The target is a radical SAM protein from Clostridiaceae, possibly just one domain of it.

Target sequence: MPCGINNLLIGGYNDSREEIERLCSWIAEIDKNIPLHLSRYYPTYKFNAPATAVESIIRAREIAKKYLNYVYIGNVSNIDNSTYCPRCNNILVERKGYATRVLVDSNKCPDCGETIKIII

Starting minibinder: GEYEALEELLNEAGAGGNGGSAIIFLLQLQTLLQIFRYAVKETGLSRKKMMERLKKFLSKNFKMSPDEAEKFIERLQ

Backbone model:
């Protein structure tokens, strides 16, 4: 997984559309290519809140991708965490379960030529 | 490690009567500090420019004075 920013989502606290947009727009002002990871909270810490609904995290990724080129989900099994070209949506790195398959041999998208700004 | 200070603050905020707002603030601040560190390390922005950006964000979104923001950032480094 690309190195980047981890945002721990706790349902009812920081998972609203307004909060996701505020954060992601600010990151985008800095650099749209900063990888963002949206992580599911599990009540394994001393803070006792329910585990974050998977549907809420998926919606948060959809919102975040309006602003940022590379957005991933953490602590959820059976989720698509593949890397896609930000320009043409061609798959660049396929991630199935724990398996990773790199589908590019350069820092350019093979379909559109867009420069890939993350470390694969 | 990296969550020890945050976990302590979340536990303290959860015990208070206005725990929800404090928890939201602490979660956002933790992420903002990661963005600060990442941007300085990986994007070539100066620490001074990133501090100015972070202070502006905190002032706009949390009505925090520049002095309060600076003290808060220092406490979590």

Every structure and outcome here comes from computer prediction, and none has been checked by experiment.

## Mutant 1

We change the binder's Leu45 to Arg and Phe57 to Leu. Leu45 grazes the target's Ile30, while Phe57 rests against its Arg22 and Trp26. The pair is predicted to weaken binding, so the starting design remains the current lead. Arg45 finds no stable partner, and Leu57 reaches only Trp26, perhaps because it lacks the breadth of a ring.

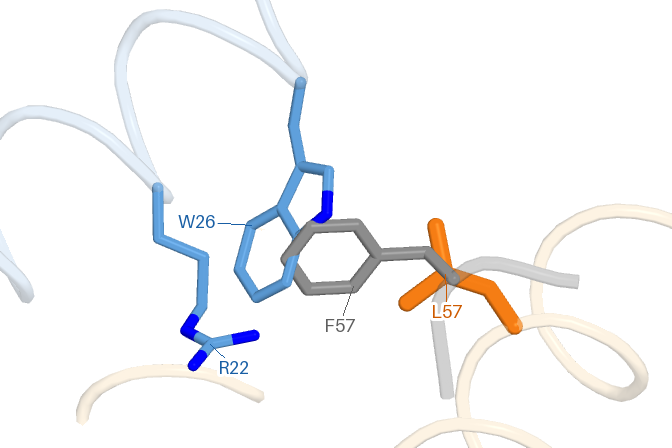
Phe57 to Leu beside Arg22 and Trp26, with the old side chain gray, the new one orange and target residues blue. Dashes in these pictures mark polar contacts in a single prediction; the text goes by what most predictions agree on, which may be fewer bonds.

## Mutant 2

Next come Gly20 to Tyr and Arg53 to Asn. Gly20 skims the target's Tyr13, and Arg53 its Trp26, Glu29 and Ile30. By the score, this mutant is inferior. Yet Tyr20 hydrogen-bonds to the target's Gly12 backbone and Asn53 to Trp26, so the added contacts don't explain the result.

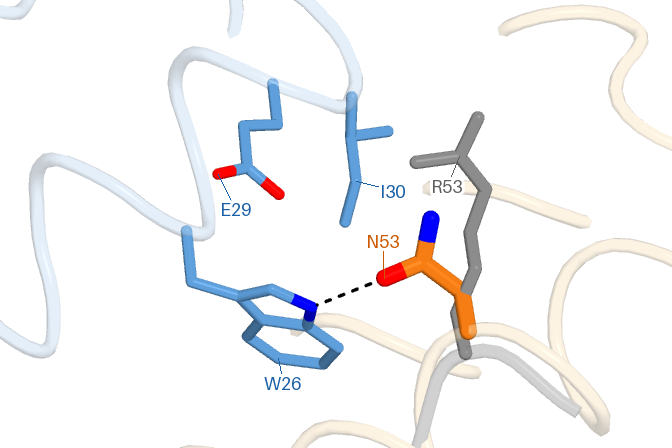
Arg53 to Asn, with the target's Trp26, Glu29 and Ile30.

## Mutant 3

Now take Glu7 to Gln, Leu32 to Ala, Arg53 to His and Leu54 to His. Both leucines lie against the target's Trp26, while the other two residues make only glancing contacts. The model finds this mutant far less likely to bind. Ala32 and His54 still meet Trp26, but a tiny side chain and a polar one probably cover its ring poorly.

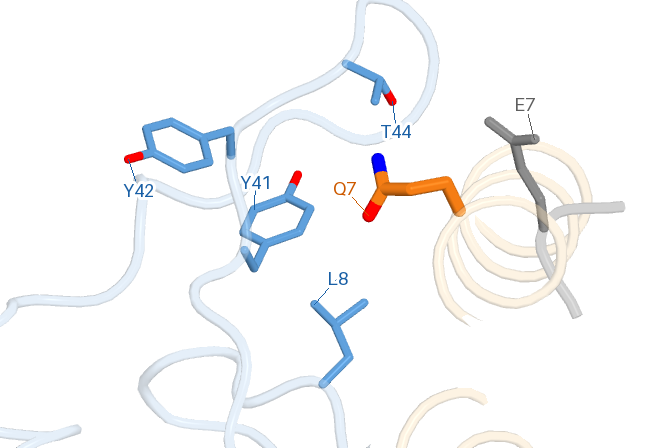
Glu7 to Gln, with the old binder overlaid on the new pose, near the target's Leu8, Tyr41, Tyr42 and Thr44.

## Mutant 4

Here we have Gln34 to Asn, Tyr38 to Lys, Phe57 to Tyr and Asn61 to Gln. Gln34 hydrogen-bonds to the target's Asn6 backbone, Tyr38 covers its Gly4, Ile5 and Ile34, and Phe57 and Asn61 share its Arg22. The set is expected to hurt badly. The model cannot place the binder reliably, leaving us to guess that Asn34 is too short or that Lys38 dislikes its nonpolar surroundings.

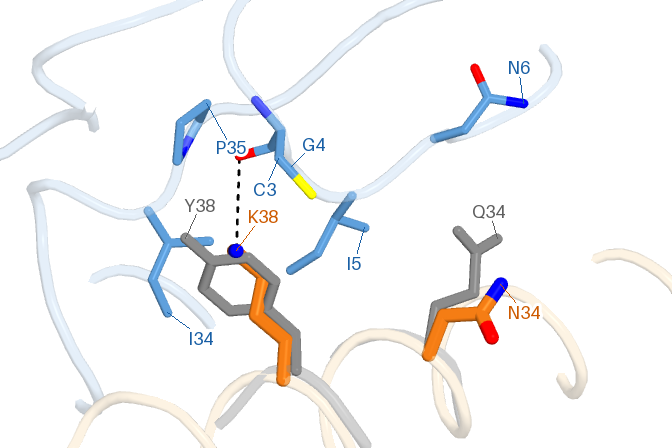
Tyr38 to Lys and Gln34 to Asn, near the target's Gly4, Ile5, Asn6 and Ile34.

## Mutant 5

This mutant combines Leu10 to Phe, Leu32 to His, Ile35 to Thr and Asn61 to Ala. On the target, Leu10 touches Phe47, Leu32 touches Trp26, Ile35 nestles among Ile5, Trp26 and Ile27, and Asn61 hydrogen-bonds to Arg22. Predicted binding weakens. Phe10 and Ala61 disengage, and Thr35 loses Ile5. Polar groups at 32 and 35 may also be costly on this greasy patch.

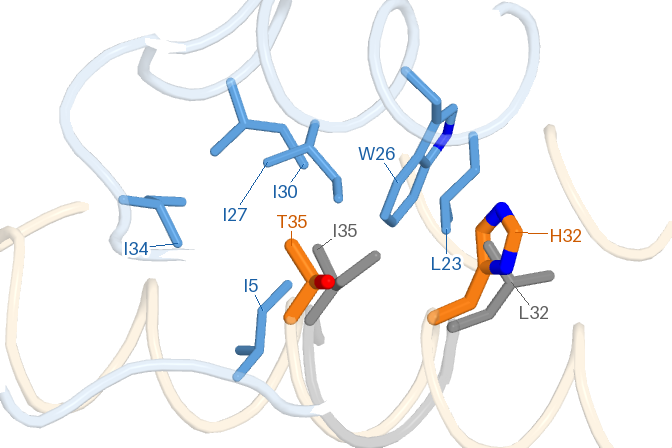
Ile35 to Thr and Leu32 to His, near the target's Ile5, Trp26 and Ile27.

## Mutant 6

We try Leu32 to Pro and Met50 to Tyr, replacing residues that touch the target's Trp26 and Ile30, respectively. The result is far inferior by the score, and no dependable pose emerges. Proline is the natural suspect, since it breaks backbone hydrogen bonding within a helix, though the bulky tyrosine may contribute.

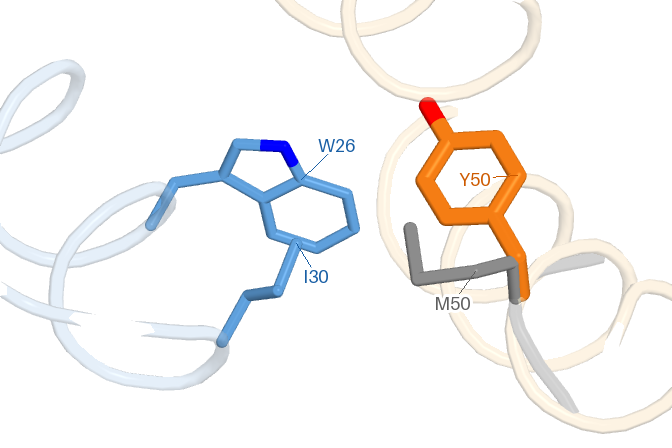
Met50 to Tyr, with the target's Trp26 and Ile30.

## Mutant 7

The substitutions are Ile35 to Val and Ser59 to Ile. Ile35 sits among the target's Ile5, Trp26 and Ile27, whereas Ser59 has no lasting partner. The model rates this mutant more likely to bind, and it becomes the current lead, carrying both forward. Val35 keeps the same neighbors, Ile59 stays off the interface, and the binder's Tyr38 gains the target's Pro35. Valine may allow a closer fit, or isoleucine may steady its helix.

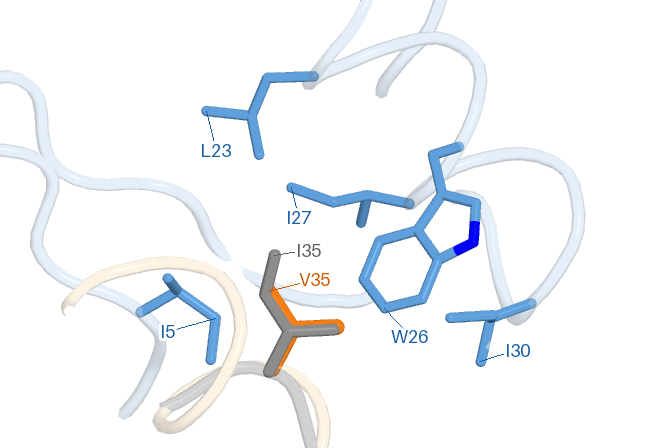
Ile35 to Val, among the target's Ile5, Trp26 and Ile27.

## Mutant 8

On that background we make Ile23 to Arg, Ile24 to Val, Gln28 to Arg and Phe57 to Tyr. Both isoleucines touch the target's Tyr13, and Ile23 also its Phe47. Gln28 hydrogen-bonds to its Glu19, and Phe57 spans its Arg22 and Trp26. Together these are predicted to strengthen binding, and all four enter the current lead.

Arg23 keeps Phe47, and Val24 touches both rings. Arg28 forms a salt bridge with Glu19 and leans on the target's Asn14, while Tyr57 adds a hydrogen bond to the target's Leu23 backbone. These polar links plausibly outweigh contacts lost by the binder's first helix, but we cannot credit any single substitution.

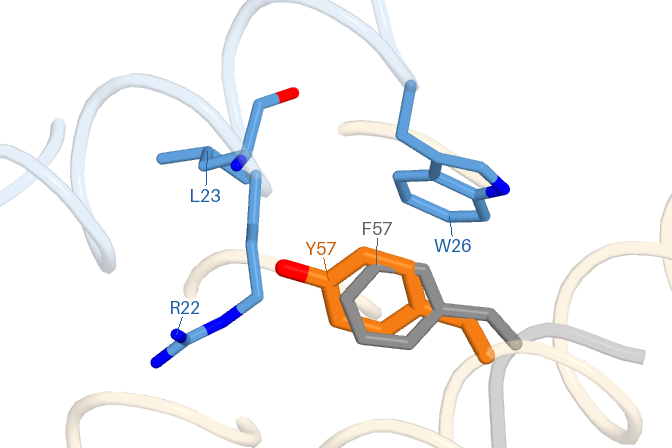
Phe57 to Tyr, with the target's Arg22, Leu23 and Trp26.

## Mutant 9

Consider Val24 to Ala and Arg53 to Asp. Val24 touches the target's Tyr13 and Phe47, and Arg53 now rests on its Ile30. This is expected to hurt. Ala24 loses Phe47 and Asp53 loses Ile30, probably for lack of reach. Aspartate also brings negative charge near the target's Glu29.

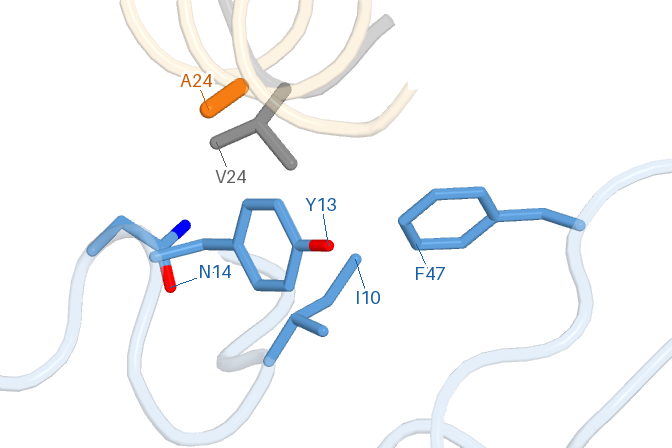
Val24 to Ala, near the target's Tyr13 and Phe47.

## Mutant 10

We change Arg28 to Phe and Leu32 to Ile, whose present partners include the target's Glu19 and Trp26, respectively. Binding is predicted to be much weaker. Phe28 settles against the target's Leu23, and Ile32 stays on Trp26, but the salt bridge and the hydrogen bond from the binder's Tyr57 vanish. Leaving Glu19 without a polar partner is a likely cost.

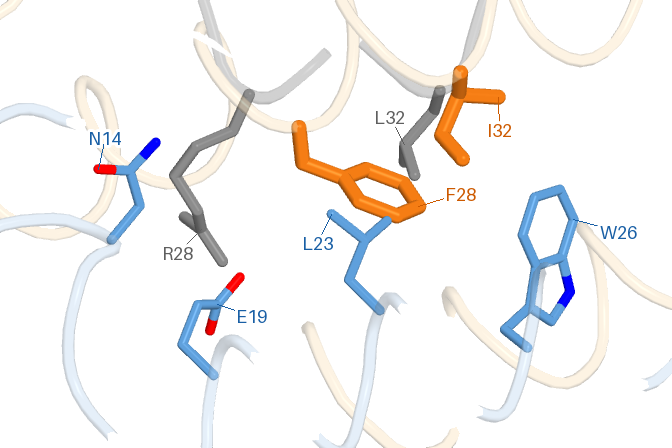
Arg28 to Phe and Leu32 to Ile, with the target's Asn14, Glu19, Leu23 and Trp26.

## Mutant 11

Next are Arg23 to Gln, Tyr38 to Leu, Met50 to Thr and Leu54 to Phe. In order, the old residues touch the target's Phe47, the patch around Ile5, Ile30 and Trp26. By the model, binding becomes far less likely. Gln23 and Phe54 keep their partners, but Leu38 loses the target's Gly4 and Pro35, and Thr50 loses Ile30. Those smaller side chains probably leave nonpolar surface uncovered.

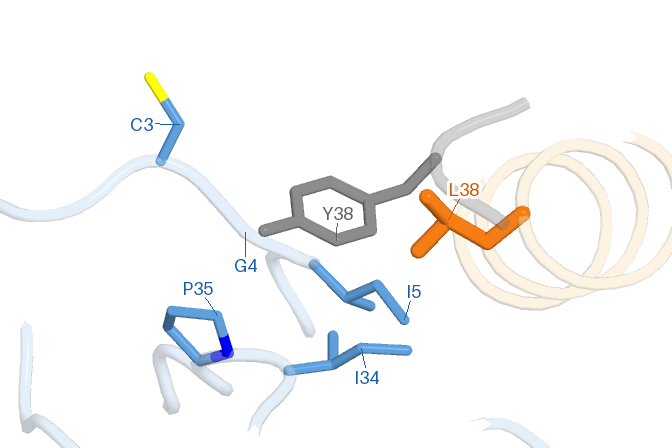
Tyr38 to Leu, near the target's Gly4, Ile5, Ile34 and Pro35.

## Mutant 12

This one has Arg28 to Gln, Thr31 to Val, Thr43 to Leu and Arg75 to Leu. On the target, Arg28 pairs with Glu19, Thr31 hydrogen-bonds to Asn7, and Thr43 touches Asp31 and Ile34. Arg75 has no regular partner. The score is about level, and the current lead stands. Gln28 hydrogen-bonds to Glu19, while Val31 and Leu43 preserve the packing. Apparently neither the salt bridge nor the threonine's hydrogen bond is indispensable.

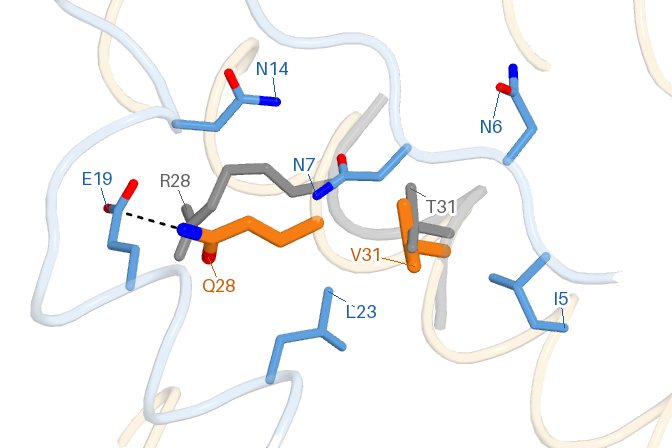
Thr31 to Val and Arg28 to Gln, with the target's Asn7, Asn14, Glu19 and Leu23.

## Mutant 13

Now we make Arg53 to Lys and Leu54 to Met, where the binder meets the target's Ile30 and Trp26. Predicted binding is essentially unchanged, so neither is kept. Both new residues make lighter contact, but the binder's Met50 picks up Trp26. That, with charge and greasiness preserved, may explain the tolerance.

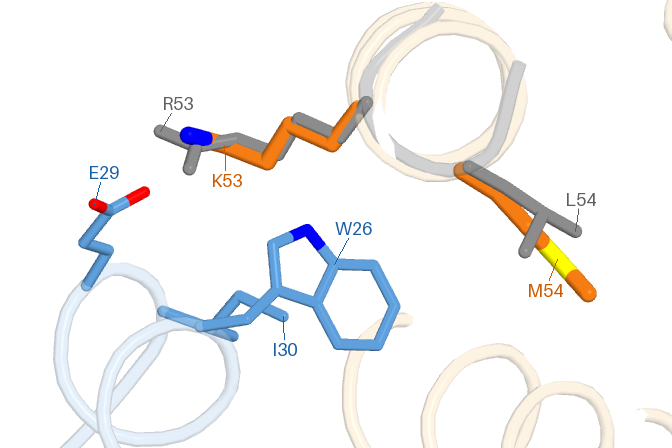
Arg53 to Lys and Leu54 to Met, near the target's Trp26, Glu29 and Ile30.

## Mutant 14

Take Arg23 to Gly, Arg28 to Ala, Leu54 to Ile and Tyr57 to Leu. The arginines engage the target's Phe47 and Glu19, Leu54 touches its Trp26, and Tyr57 spans its Arg22, Leu23 and Trp26. The set is expected to hurt greatly. The binder shifts, positions 23, 28 and 54 largely let go, and Leu57 keeps only Trp26. Too many anchors probably disappear at once.

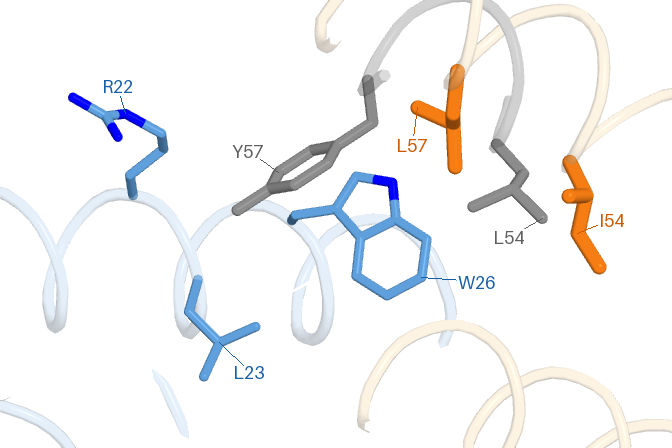
Tyr57 to Leu and Leu54 to Ile, with the target's Arg22, Leu23 and Trp26.

## Mutant 15

Here we try Gly20 to Asp and Ser65 to Pro. Gly20 brushes the target's Tyr13 and Phe47, and Ser65 lies in a loop off the interface. The mutant is about as likely to bind, by the model, and is set aside. Asp20 rests against Phe47 and Pro65 finds no partner, suggesting that both positions are peripheral.

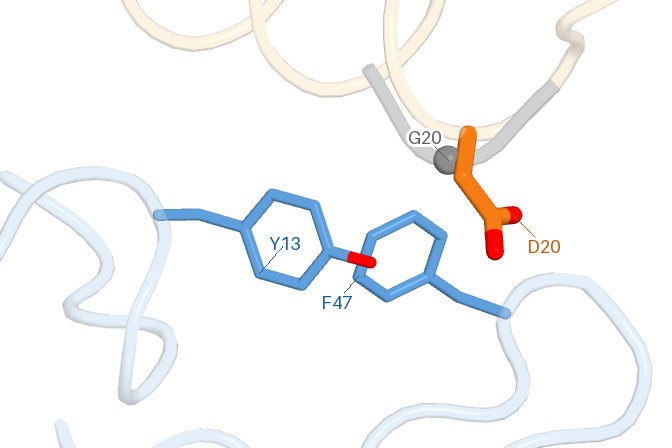
Gly20 to Asp, beside the target's Tyr13 and Phe47.

## Mutant 16

We combine Arg23 to Leu, Arg28 to Asn, Thr31 to Leu and Thr43 to His. Their respective target partners include Phe47, Glu19, Asn7 and Asp31. The score ranks this mutant far inferior. Leu23 gains the target's Tyr13, Leu31 gains its Ile5, and His43 hydrogen-bonds to Asp31. However, Asn28 seems too short to hold Glu19, and the binder's Tyr57 loses its hydrogen bond. Leucine may also be too bulky at 31.

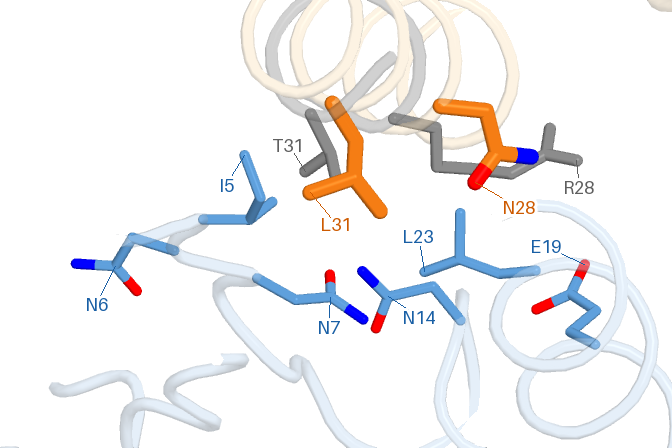
Thr31 to Leu and Arg28 to Asn, with the target's Ile5, Asn7, Glu19 and Leu23.

## Mutant 17

Next come Gly20 to Glu, Arg28 to Lys, Thr31 to Ser and Tyr57 to Leu. On the target, Gly20 skims Tyr13 and Phe47, Arg28 holds Glu19, Thr31 meets Asn7 and Leu23, and Tyr57 covers Arg22 and Trp26. Predicted binding weakens sharply. With no trustworthy pose, contacts cannot tell us why, although Leu57 also appeared in earlier inferior mutants.

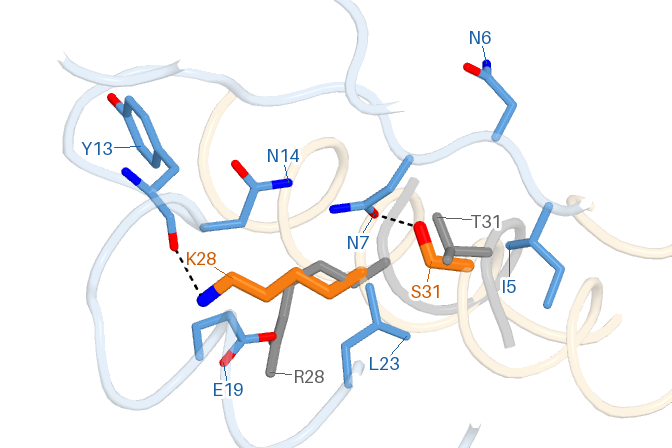
Arg28 to Lys and Thr31 to Ser, near the target's Asn7, Asn14, Glu19 and Leu23.

## Mutant 18

Leu32 to Phe and Leu54 to Val both alter residues lying on the target's Trp26. They are expected to hurt considerably. Phe32 keeps the contact, Val54 scarcely reaches, and the binder's Val24, Tyr38 and Thr43 each lose a partner. The mismatched sizes may unsettle the wider fit.

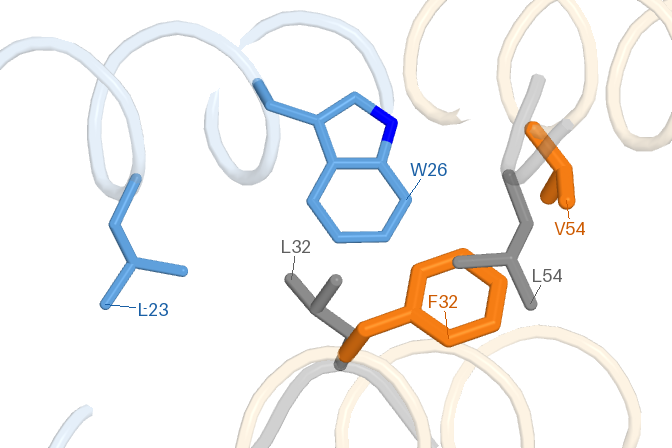
Leu32 to Phe and Leu54 to Val, with the target's Leu23 and Trp26.

## Mutant 19

We change Gln34 to His and Tyr57 to Trp. The old residues hydrogen-bond to the target's backbone at Asn6 and Leu23, respectively. The model finds binding much less likely. His34 keeps its hydrogen bond but loses its packing against Asn6. Trp57 loses its hydrogen bond, and its larger ring may be what pushes the binder's Leu54 off the target's Trp26.

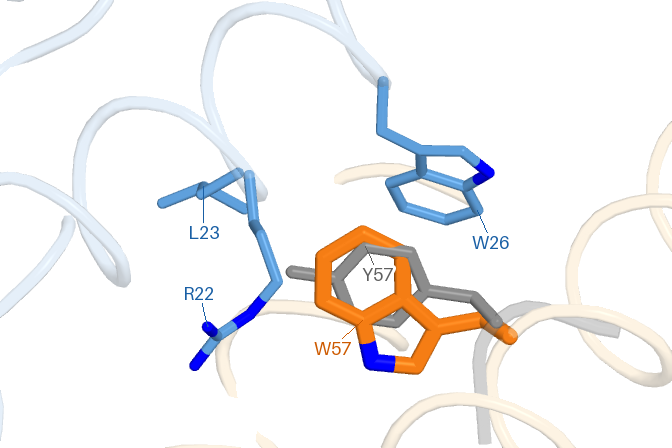
Tyr57 to Trp, with the target's Arg22, Leu23 and Trp26.

## What the target wants

The best design overall is mutant 8, which has a confidently predicted interface. It carries Ile23 to Arg, Ile24 to Val, Gln28 to Arg, Ile35 to Val, Phe57 to Tyr and Ser59 to Ile.

Final sequence: GEYEALEELLNEAGAGGNGGSARVFLLRLQTLLQVFRYAVKETGLSRKKMMERLKKYLIKNFKMSPDEAEKFIERLQ

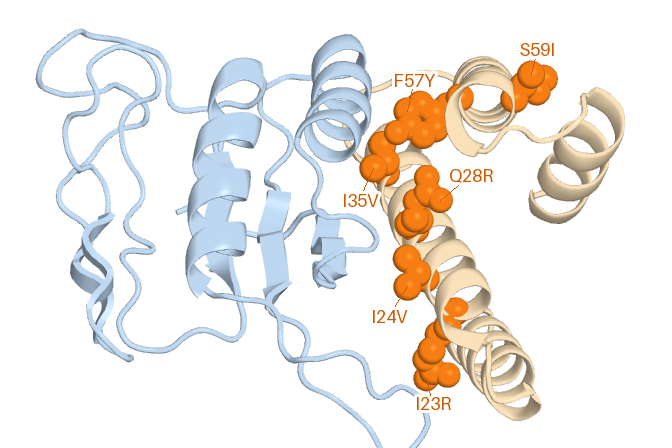
The final complex, with the target pale blue, the binder pale orange and side chains that differ from the start as orange spheres.

The binder's second and third helices carry the interface. Most substitutions came in groups, so preferences at single positions are inferences.

Around the target's Trp26, the predictions favor medium-sized nonpolar side chains: leucine at binder position 32, valine at 35, and leucine or methionine at 54. They favor tyrosine at 57, spanning Arg22 and Trp26 and reaching the Leu23 backbone, and methionine at 50 against Ile30.

Along the target's Ile5 to Asn7 strand, they favor glutamine at 34, tyrosine at 38 and compact threonine or valine at 31. The target's Glu19 suits a long hydrogen-bond donor at 28, either arginine or glutamine, and its Tyr13 and Phe47 suit valine at 24. Position 53 does best with arginine or lysine.

The predictions argue against polar residues or proline in the Trp26 patch, short or purely nonpolar residues at 28, and giving up the rings at 38 and 57. They also caution that extra contacts alone need not make a better design.